# Reading an Interface on YbeY, One Substitution at a Time

The target is the endoribonuclease YbeY from Bacteria, and the site considered here poses a mixed chemical problem. Its greasy surface, built from residues such as F7, I40, L53, F54, L55 and F66, invites nonpolar side chains. Around that surface sit charges of both signs: E5, E46, D59 and D71 on one side of the ledger, K18, R21 and R49 on the other. A strand that includes I6 and N8 also offers backbone hydrogen bonds. A binder must cover the grease, answer the charges and pair with the strand, all at once.

Target sequence: MTSIEIFNQYPQESIDIKPLRSLIDRVLKTEKWNFHINLIIVGDSEICRLNRLFLSTDDVTDVIAFSSGDDDPPGGEIYLSLDQAKIQAEEASESLLKAASRLTVHGILHLGGWDDVTDSDRDRMLKHGEVYLSGMR

The starting design is a minibinder of 88 residues. Its first helix lies over the nonpolar surface, a short stretch around residues 36 to 40 pairs with the target's strand, and its later helices and C-terminal end complete the contact.

Starting design: RKLKKSELRKIVRKVLSEMLSDYIEKRREAGGGDDEDIQVKNPEDVPLYTREDFIELLRKEFKKKSGDEVDEEDIEEAKELIKEFIKR

Folding the sequences together gives this model.
Amino acid sequence: MTSIEIFNQYPQESIDIKPLRSLIDRVLKTEKWNFHINLIIVGDSEICRLNRLFLSTDDVTDVIAFSSGDDDPPGGEIYLSLDQAKIQAEEASESLLKAASRLTVHGILHLGGWDDVTDSDRDRMLKHGEVYLSGMR
Amino acid sequence: RKLKKSELRKIVRKVLSEMLSDYIEKRREAGGGDDEDIQVKNPEDVPLYTREDFIELLRKEFKKKSGDEVDEEDIEEAKELIKEFIKR
């Protein structure tokens, strides 16, 4: 059973989350994954806090995916830093929505078992994710 | 008492899942929007677990499985095992 919940906890700016919900739904249907997905939109502060809490690092990352493991149904939580999405959108000359969508897809692919340990794995994963972003501005 | 790796893995997943579920539930309670798309109005009401809280939750679960004494090597191994459930 698929379920999608989106929580916007970004204090300074609201992103339109309906396109993100549609995107998640499309990815899950195309990949044939019956997942529970919670997408939590936060800033760098919360991402850093989670890294310190669970991984003992001060790194700031753009997305963290927490897998539910072997639970039924599988899936998990995706925390997305909108601060990082804004930086990436500017660097790529693209909309904030497209940058956030890229990070969301990356998180979903991780929950689906994709891995980016090697450079080759990372390239394949990024290319696969870009298919879902086709036509976005 | 030392726990098997499979038991450690199960404990780590249980603790992680409970913490994350509590975060989600508290965010739902702090929101004011539609059920599926929640704007978090009161983020200060979302619990902020510390690393000490995480370690203490692990210790509680280890005590349930191994008795009264918690092996510090199991705690250190659990910190590495949690990375299996977290991707960036």

The structures and the outcomes below are all computed; they are plausible expectations that no experiment has checked. Each round tries a change on the incumbent, the best design so far.

## Round 1: L20D and R88Y

L20, in the binder's first helix, packed on the target's F66 and E77. R88, at the C-terminal end, formed a salt bridge with D59, hydrogen-bonded to N51 and packed on L55, T61 and I64. This round replaced both, with L20D and R88Y.

Predicted affinity fell by a large margin, and the incumbent stayed. The model gave no reliable placement for either new side chain, so there are no new contacts to read. An acid in place of a leucine beside F66 and the acidic E77 probably contributed, but the pair cannot be separated here.

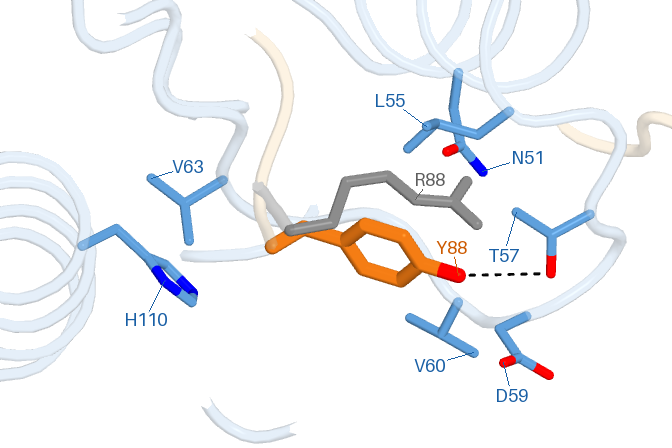
The substitution R88Y, with the old side chain in gray, the new one in orange and the target's residues, including N51, L55, D59 and H110, in blue. In every panel, a dashed line is a polar contact in that particular model; a bond that most other predictions lack is treated as absent in the text.

## Round 2: L48I

L48 sits in a binder loop, where it packed on the target's R49. The substitution L48I kept the side chain nonpolar and the same size, changing only its branching.

It was predicted to be tolerated, with no real difference from the incumbent, which was retained. I48 still packed on R49. The likely reason is simply that two such similar side chains offer R49 much the same surface.

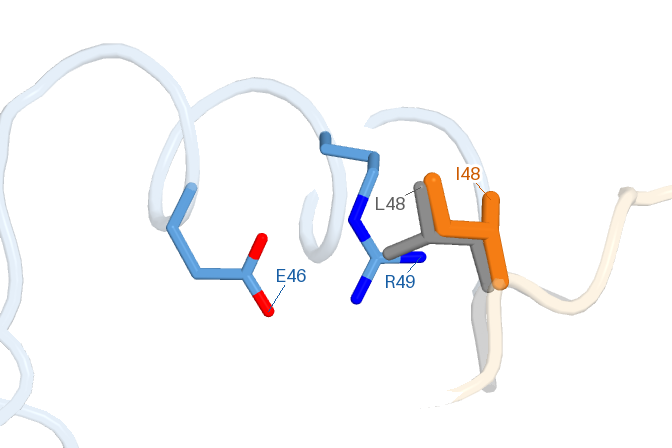
The substitution L48I beside the target's E46 and R49.

## Round 3: V46F and Y49F

Both positions lie in the same binder loop. V46 only grazed the target's Q9. Y49 packed on L53, and its backbone hydrogen-bonded to R49. V46F added a large aromatic ring, while Y49F removed a hydroxyl.

The double substitution was far inferior by the score, and the incumbent was kept. F46 found no lasting contact with the target. F49 packed on L53 and F54, but its backbone bond to R49 was gone, as was the hydrogen bond from the binder's Y23 to R49. Those losses may explain part of the predicted drop; which substitution caused them is unresolved.

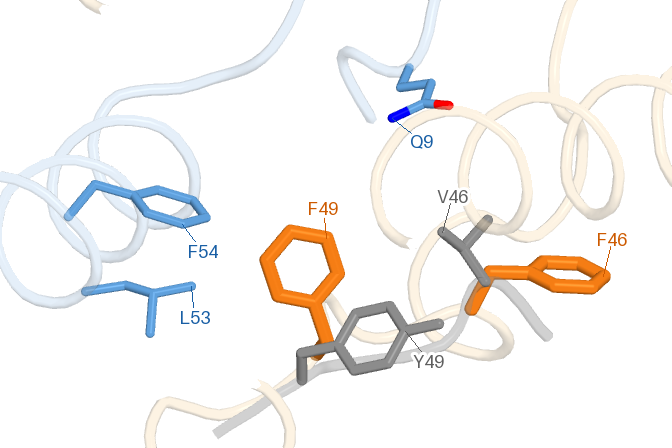
The substitutions V46F and Y49F near the target's Q9, L53 and F54.

## Round 4: L20I

Here L20 was changed alone, to isoleucine. The leucine's contacts were with the target's F66 and E77, and the replacement was equally nonpolar.

L20I was expected to hurt, and the incumbent remained in place. I20 still packed on E77 but no longer on F66. The shape of the side chain, not just its greasiness, therefore seems to matter here: branching closer to the backbone may suit F66 less well.

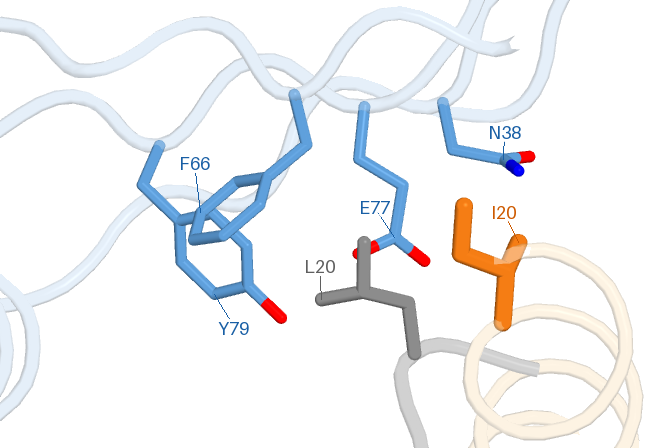
The substitution L20I among the target's N38, F66, E77 and Y79.

## Round 5: Q39N

Q39 belongs to the binder strand that pairs with the target. It hydrogen-bonded to N8 and packed on it. Q39N kept the amide group on a shorter side chain.

The score barely distinguished the two, so the incumbent carried on. N39 kept the hydrogen bond to N8 and lost the packing. Since both residues carry the same polar group, retention of that bond probably accounts for the predicted tolerance.

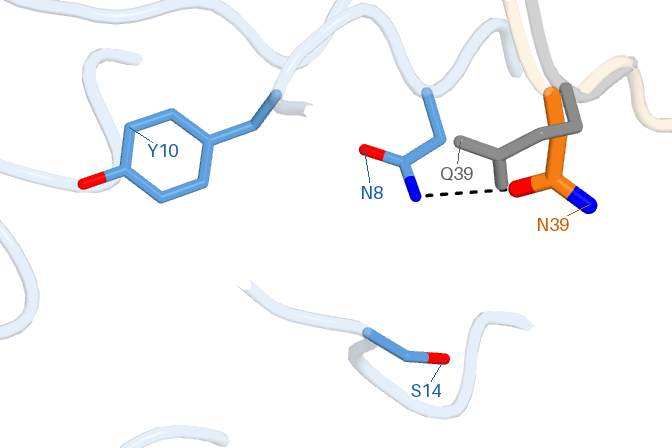
The substitution Q39N near the target's N8, Y10 and S14.

## Round 6: R28H

R28, on the first helix, made a salt bridge with the target's E5. R28H put a shorter side chain there, one that is much less reliably charged.

A predicted loss followed, and the substitution was not carried forward. H28 made no lasting contact with the target. Nearby, the binder's R27 also stopped packing on F7 and I40. The missing charge pairing with E5 is the simplest explanation, though the changes around R27 may share in it.

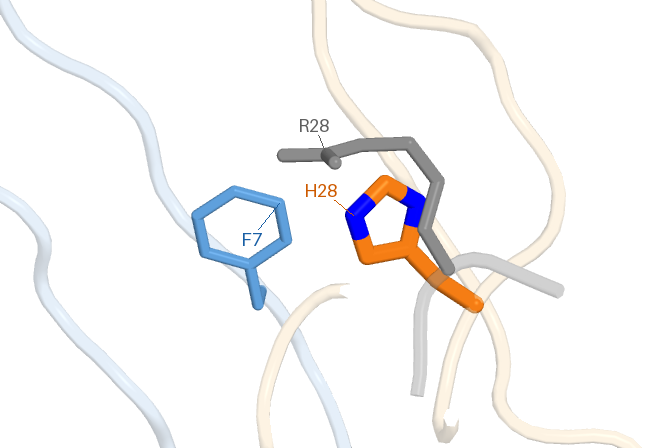
The substitution R28H near the target's F7, with the old binder laid onto the new pose.

## Round 7: Y49D

Y49 came up again, this time without a partner. The tyrosine packed on the target's L53, with its backbone bonded to R49. Y49D replaced the aromatic ring with a small, charged side chain.

By the score the variant was inferior, and the incumbent held its place. D49 came no closer than a marginal touch on S56, and the whole binder shifted in the model. The binder's L16 lost its packing on F54 and F66, and M19 its packing on L53. An acid cannot replace an aromatic ring's nonpolar contact with L53, which is probably part of the cause.

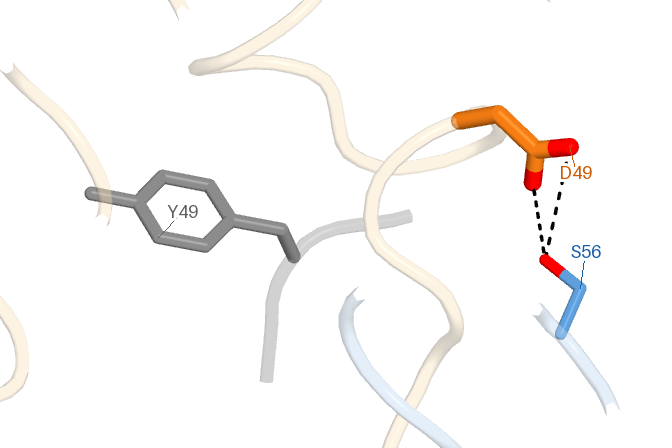
The substitution Y49D near the target's S56, with the old binder laid onto the new pose.

## Round 8: E36D and L48K

E36, in the loop leading into the binder strand, shared backbone hydrogen bonds with the target's I6 and formed a salt bridge with R21, on which it also packed. L48 packed on R49. E36D shortened an acid; L48K turned a nonpolar side chain into a positive one.

Together they gave a predicted gain, and the variant became the new incumbent. D36 kept its backbone bonds to I6 and R21 but lost the salt bridge, and it sat near the like-charged E5. K48 still packed on R49. These contacts do not explain the improvement, nor do they show which substitution earned it.

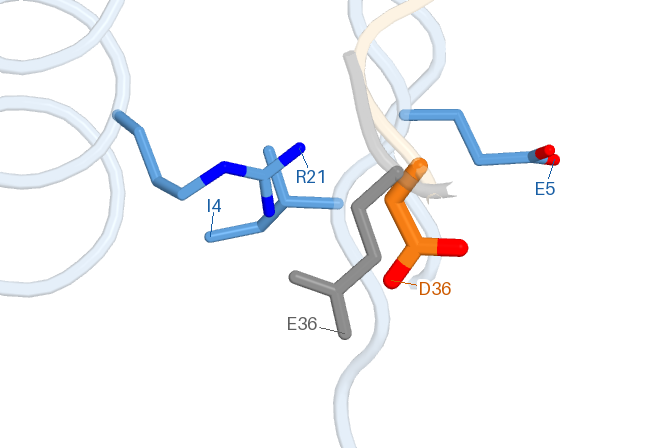
The substitution E36D near the target's I4, E5 and R21.

## Round 9: K83W

K83, on the third helix, made only marginal contact with the target's L55. K83W placed a large aromatic side chain at this edge of the interface.

The result was a predicted loss, so the round 8 design remained the incumbent. Yet W83 packed on both L55 and T57, more contact than the lysine had made. The contacts leave this result unexplained, and it is a useful caution: added contact does not guarantee higher predicted affinity.

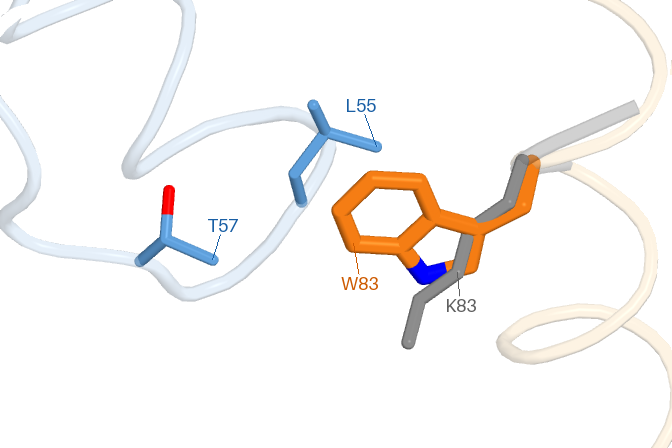
The substitution K83W beside the target's L55 and T57.

## Round 10: D37Y

D37 lies just before the binder strand. It packed on the target's I17 and made a salt bridge with R21. D37Y gave up that charge for a large aromatic ring.

Predicted affinity rose, and D37Y joined the incumbent. Y37 packed on I6, N8 and I17, while the neighboring D36 took up a salt bridge with R21. The tyrosine's broader surface probably covers the nonpolar I6 and I17 better than a small acid could, with the charge on R21 still answered.

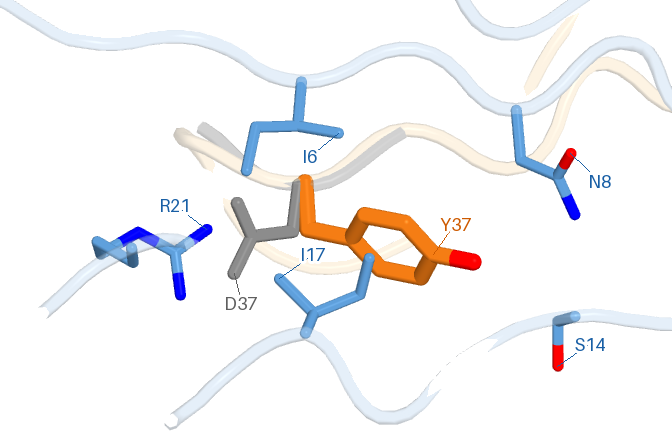
The substitution D37Y among the target's I6, N8, S14, I17 and R21.

## Round 11: V40T

V40, in the binder strand, paired with the target's N8 through backbone hydrogen bonds and packed on N8 and Q9. V40T kept a similar size and shape but introduced a hydroxyl.

This was predicted to be damaging, and the incumbent did not change. T40 preserved the backbone pairing and the packing on Q9 but lost the packing on N8. With the pairing intact, the less nonpolar side chain is the likeliest source of the loss.

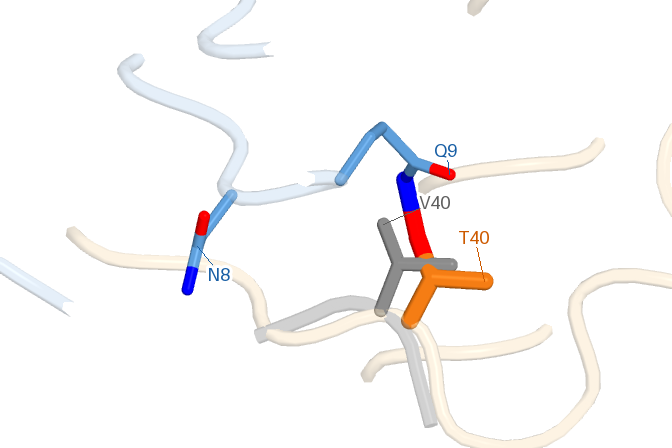
The substitution V40T beside the target's N8 and Q9.

## Round 12: R27E

R27, near the middle of the interface on the first helix, packed on the target's F7, I40 and Y79, hydrogen-bonded to Q9 and Y79, and made a salt bridge with E46. R27E reversed its charge.

Predicted affinity fell, and the arginine stayed. E27 kept contact with F7 and Q9 but lost I40, Y79 and the salt bridge. The binder's K48 formed a salt bridge with E46 instead, which was evidently not enough to compensate. An acid facing E46 would be expected to repel it.

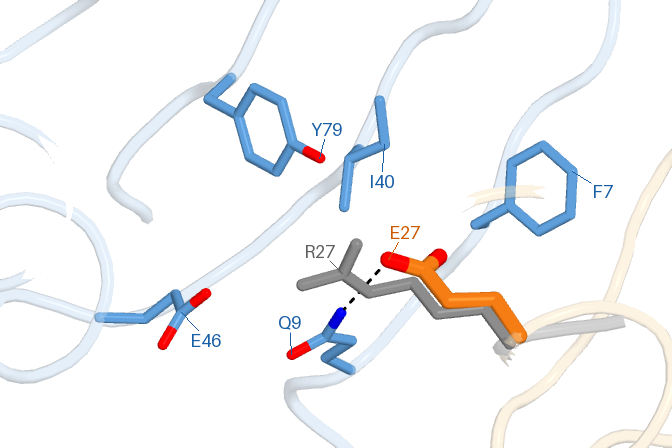
The substitution R27E among the target's F7, Q9, I40, E46 and Y79.

## Round 13: D35N and I82Q

D35, in a loop, barely reached the target's E5. I82, on the third helix, packed on F54. D35N removed a negative charge, and I82Q swapped a nonpolar side chain for a polar one.

The pair was expected to hurt, and neither substitution was kept. N35 touched E5 as lightly as before, and Q82 still packed on F54. The binder's M19 and Y49 both lost their packing on L53. A polar group against F54 is a plausible contributor, but this round does not isolate it.

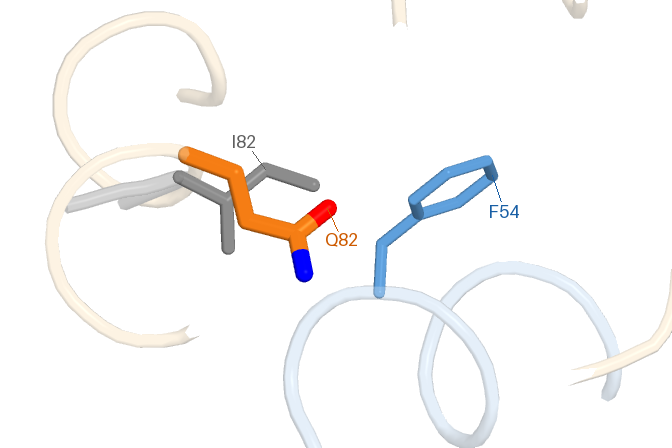
The substitution I82Q beside the target's F54.

## Round 14: Y23E

Y23, on the first helix, hydrogen-bonded to the target's R49. Y23E exchanged the aromatic ring for an acid, in a spot where E46 is also close.

The substitution was predicted to be advantageous and became part of the incumbent. E23 formed a salt bridge with R49, despite lying near the like-charged E46. The binder's L20 also gained packing on F54 and Y79, while D36 lost its salt bridge with R21. Pairing opposite charges at R49 is the likely benefit, apparently outweighing the costs.

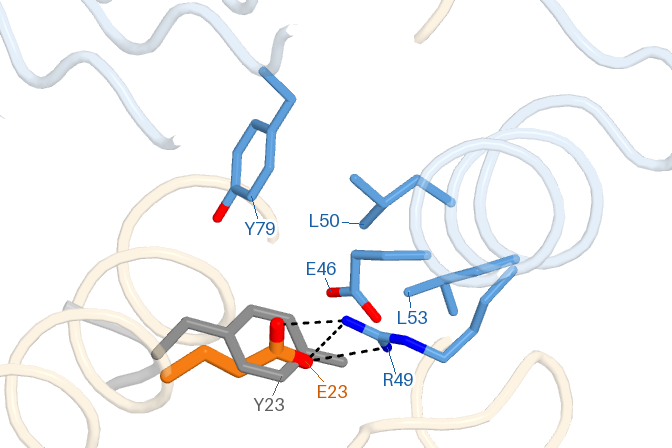
The substitution Y23E among the target's E46, R49, L50, L53 and Y79.

## Round 15: P43G

P43, in the loop after the binder strand, packed on the target's Q9. P43G removed the side chain altogether.

The score hardly moved, and the incumbent was left as it was. G43 made only slight contact with Q9. The proline's packing therefore seems to contribute little, perhaps because so small a contact is easily spared.

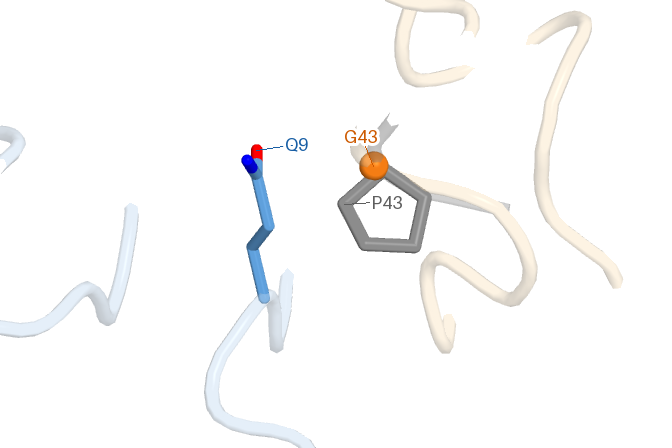
The substitution P43G beside the target's Q9.

## Round 16: I82Q

I82Q returned alone, on the newer incumbent. The isoleucine again packed on the target's F54.

The glutamine was inferior by the score, and I82 was retained. Q82 packed on F54 and even hydrogen-bonded to its backbone. Elsewhere, the binder's R88 lost its salt bridge with D59 and its hydrogen bond to N51. A polar side chain is probably a poor match for F54's ring, even with a new hydrogen bond.

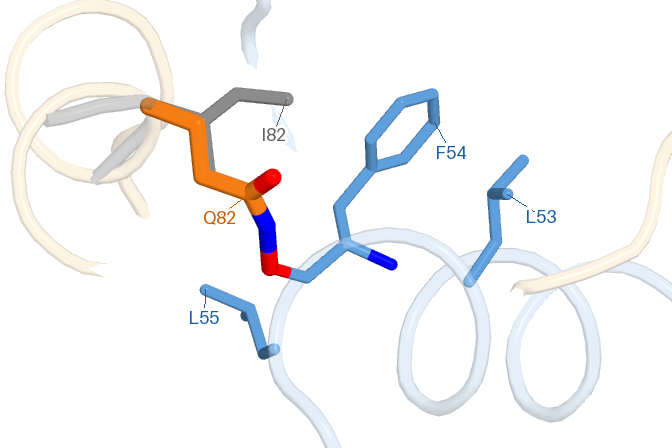
The substitution I82Q near the target's L53, F54 and L55.

## Round 17: R88H

R88 made a salt bridge with the target's D59, hydrogen-bonded to N51 and packed on L55, T61 and I64. R88H offered a smaller side chain, still able to hydrogen-bond.

It was predicted to be tolerated, about level with the incumbent, which was kept. H88 held on to N51, T61 and I64, and its backbone bonded to H106, but it lost L55 and the salt bridge. The contacts that survived may be what sustains the score.

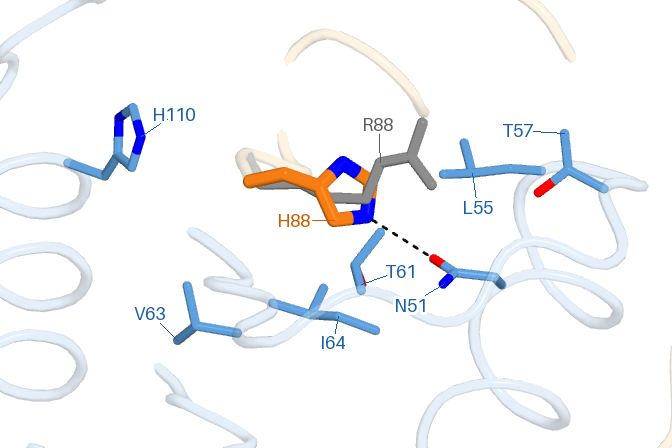
The substitution R88H among the target's N51, L55, T57, T61, V63, I64 and H110.

## The final design

The best design overall is the round 14 incumbent, which carries Y23E, E36D, D37Y and L48K. Its predicted gain over the starting design is large.

Final design: RKLKKSELRKIVRKVLSEMLSDEIEKRREAGGGDDDYIQVKNPEDVPKYTREDFIELLRKEFKKKSGDEVDEEDIEEAKELIKEFIKR

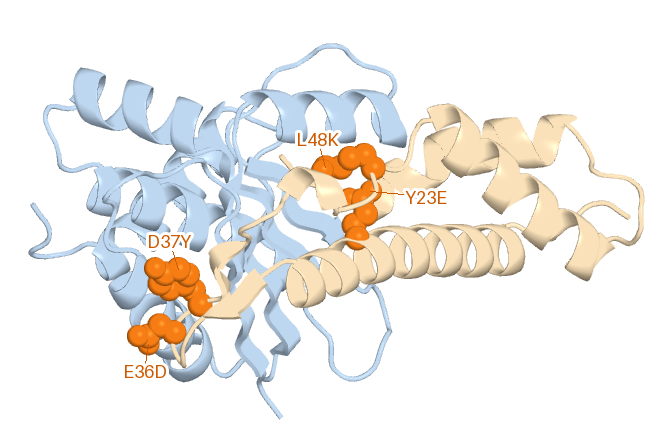
The whole final complex, with the target in pale blue, the binder in pale orange and the side chains that differ from the start as orange spheres.

## What this target wants from a binder

The predictions favor a nonpolar core on the binder facing the target's L53, F54 and F66. L20 and I82 belong to it: leucine outscored isoleucine at 20, and isoleucine outscored glutamine at 82. L16, M19, I24 and I86 share this surface but were never varied.

Around that core, charge should be matched to the target. Positive side chains are favored at 27 and 28, facing E46 and E5, and an acid is favored at 23, facing R49. At 37, a broad aromatic side chain over I6 and I17 is preferred to an acid. In the strand, backbone pairing with N8 works best with a nonpolar residue at 40, while 39 accepts either amide.

Tyrosine is the safest choice at 49: aspartate was predicted to hurt, and phenylalanine was tried only alongside V46F. D36 and K48 are favored as a pair, their separate merits unknown. Positions 43 and 88 tolerated the single changes tried, though R88Y failed in company with L20D.

What the predictions advise against is a reversed charge at 27, polar side chains against F54, and bulk added at the edge merely to gain contact, as K83W showed.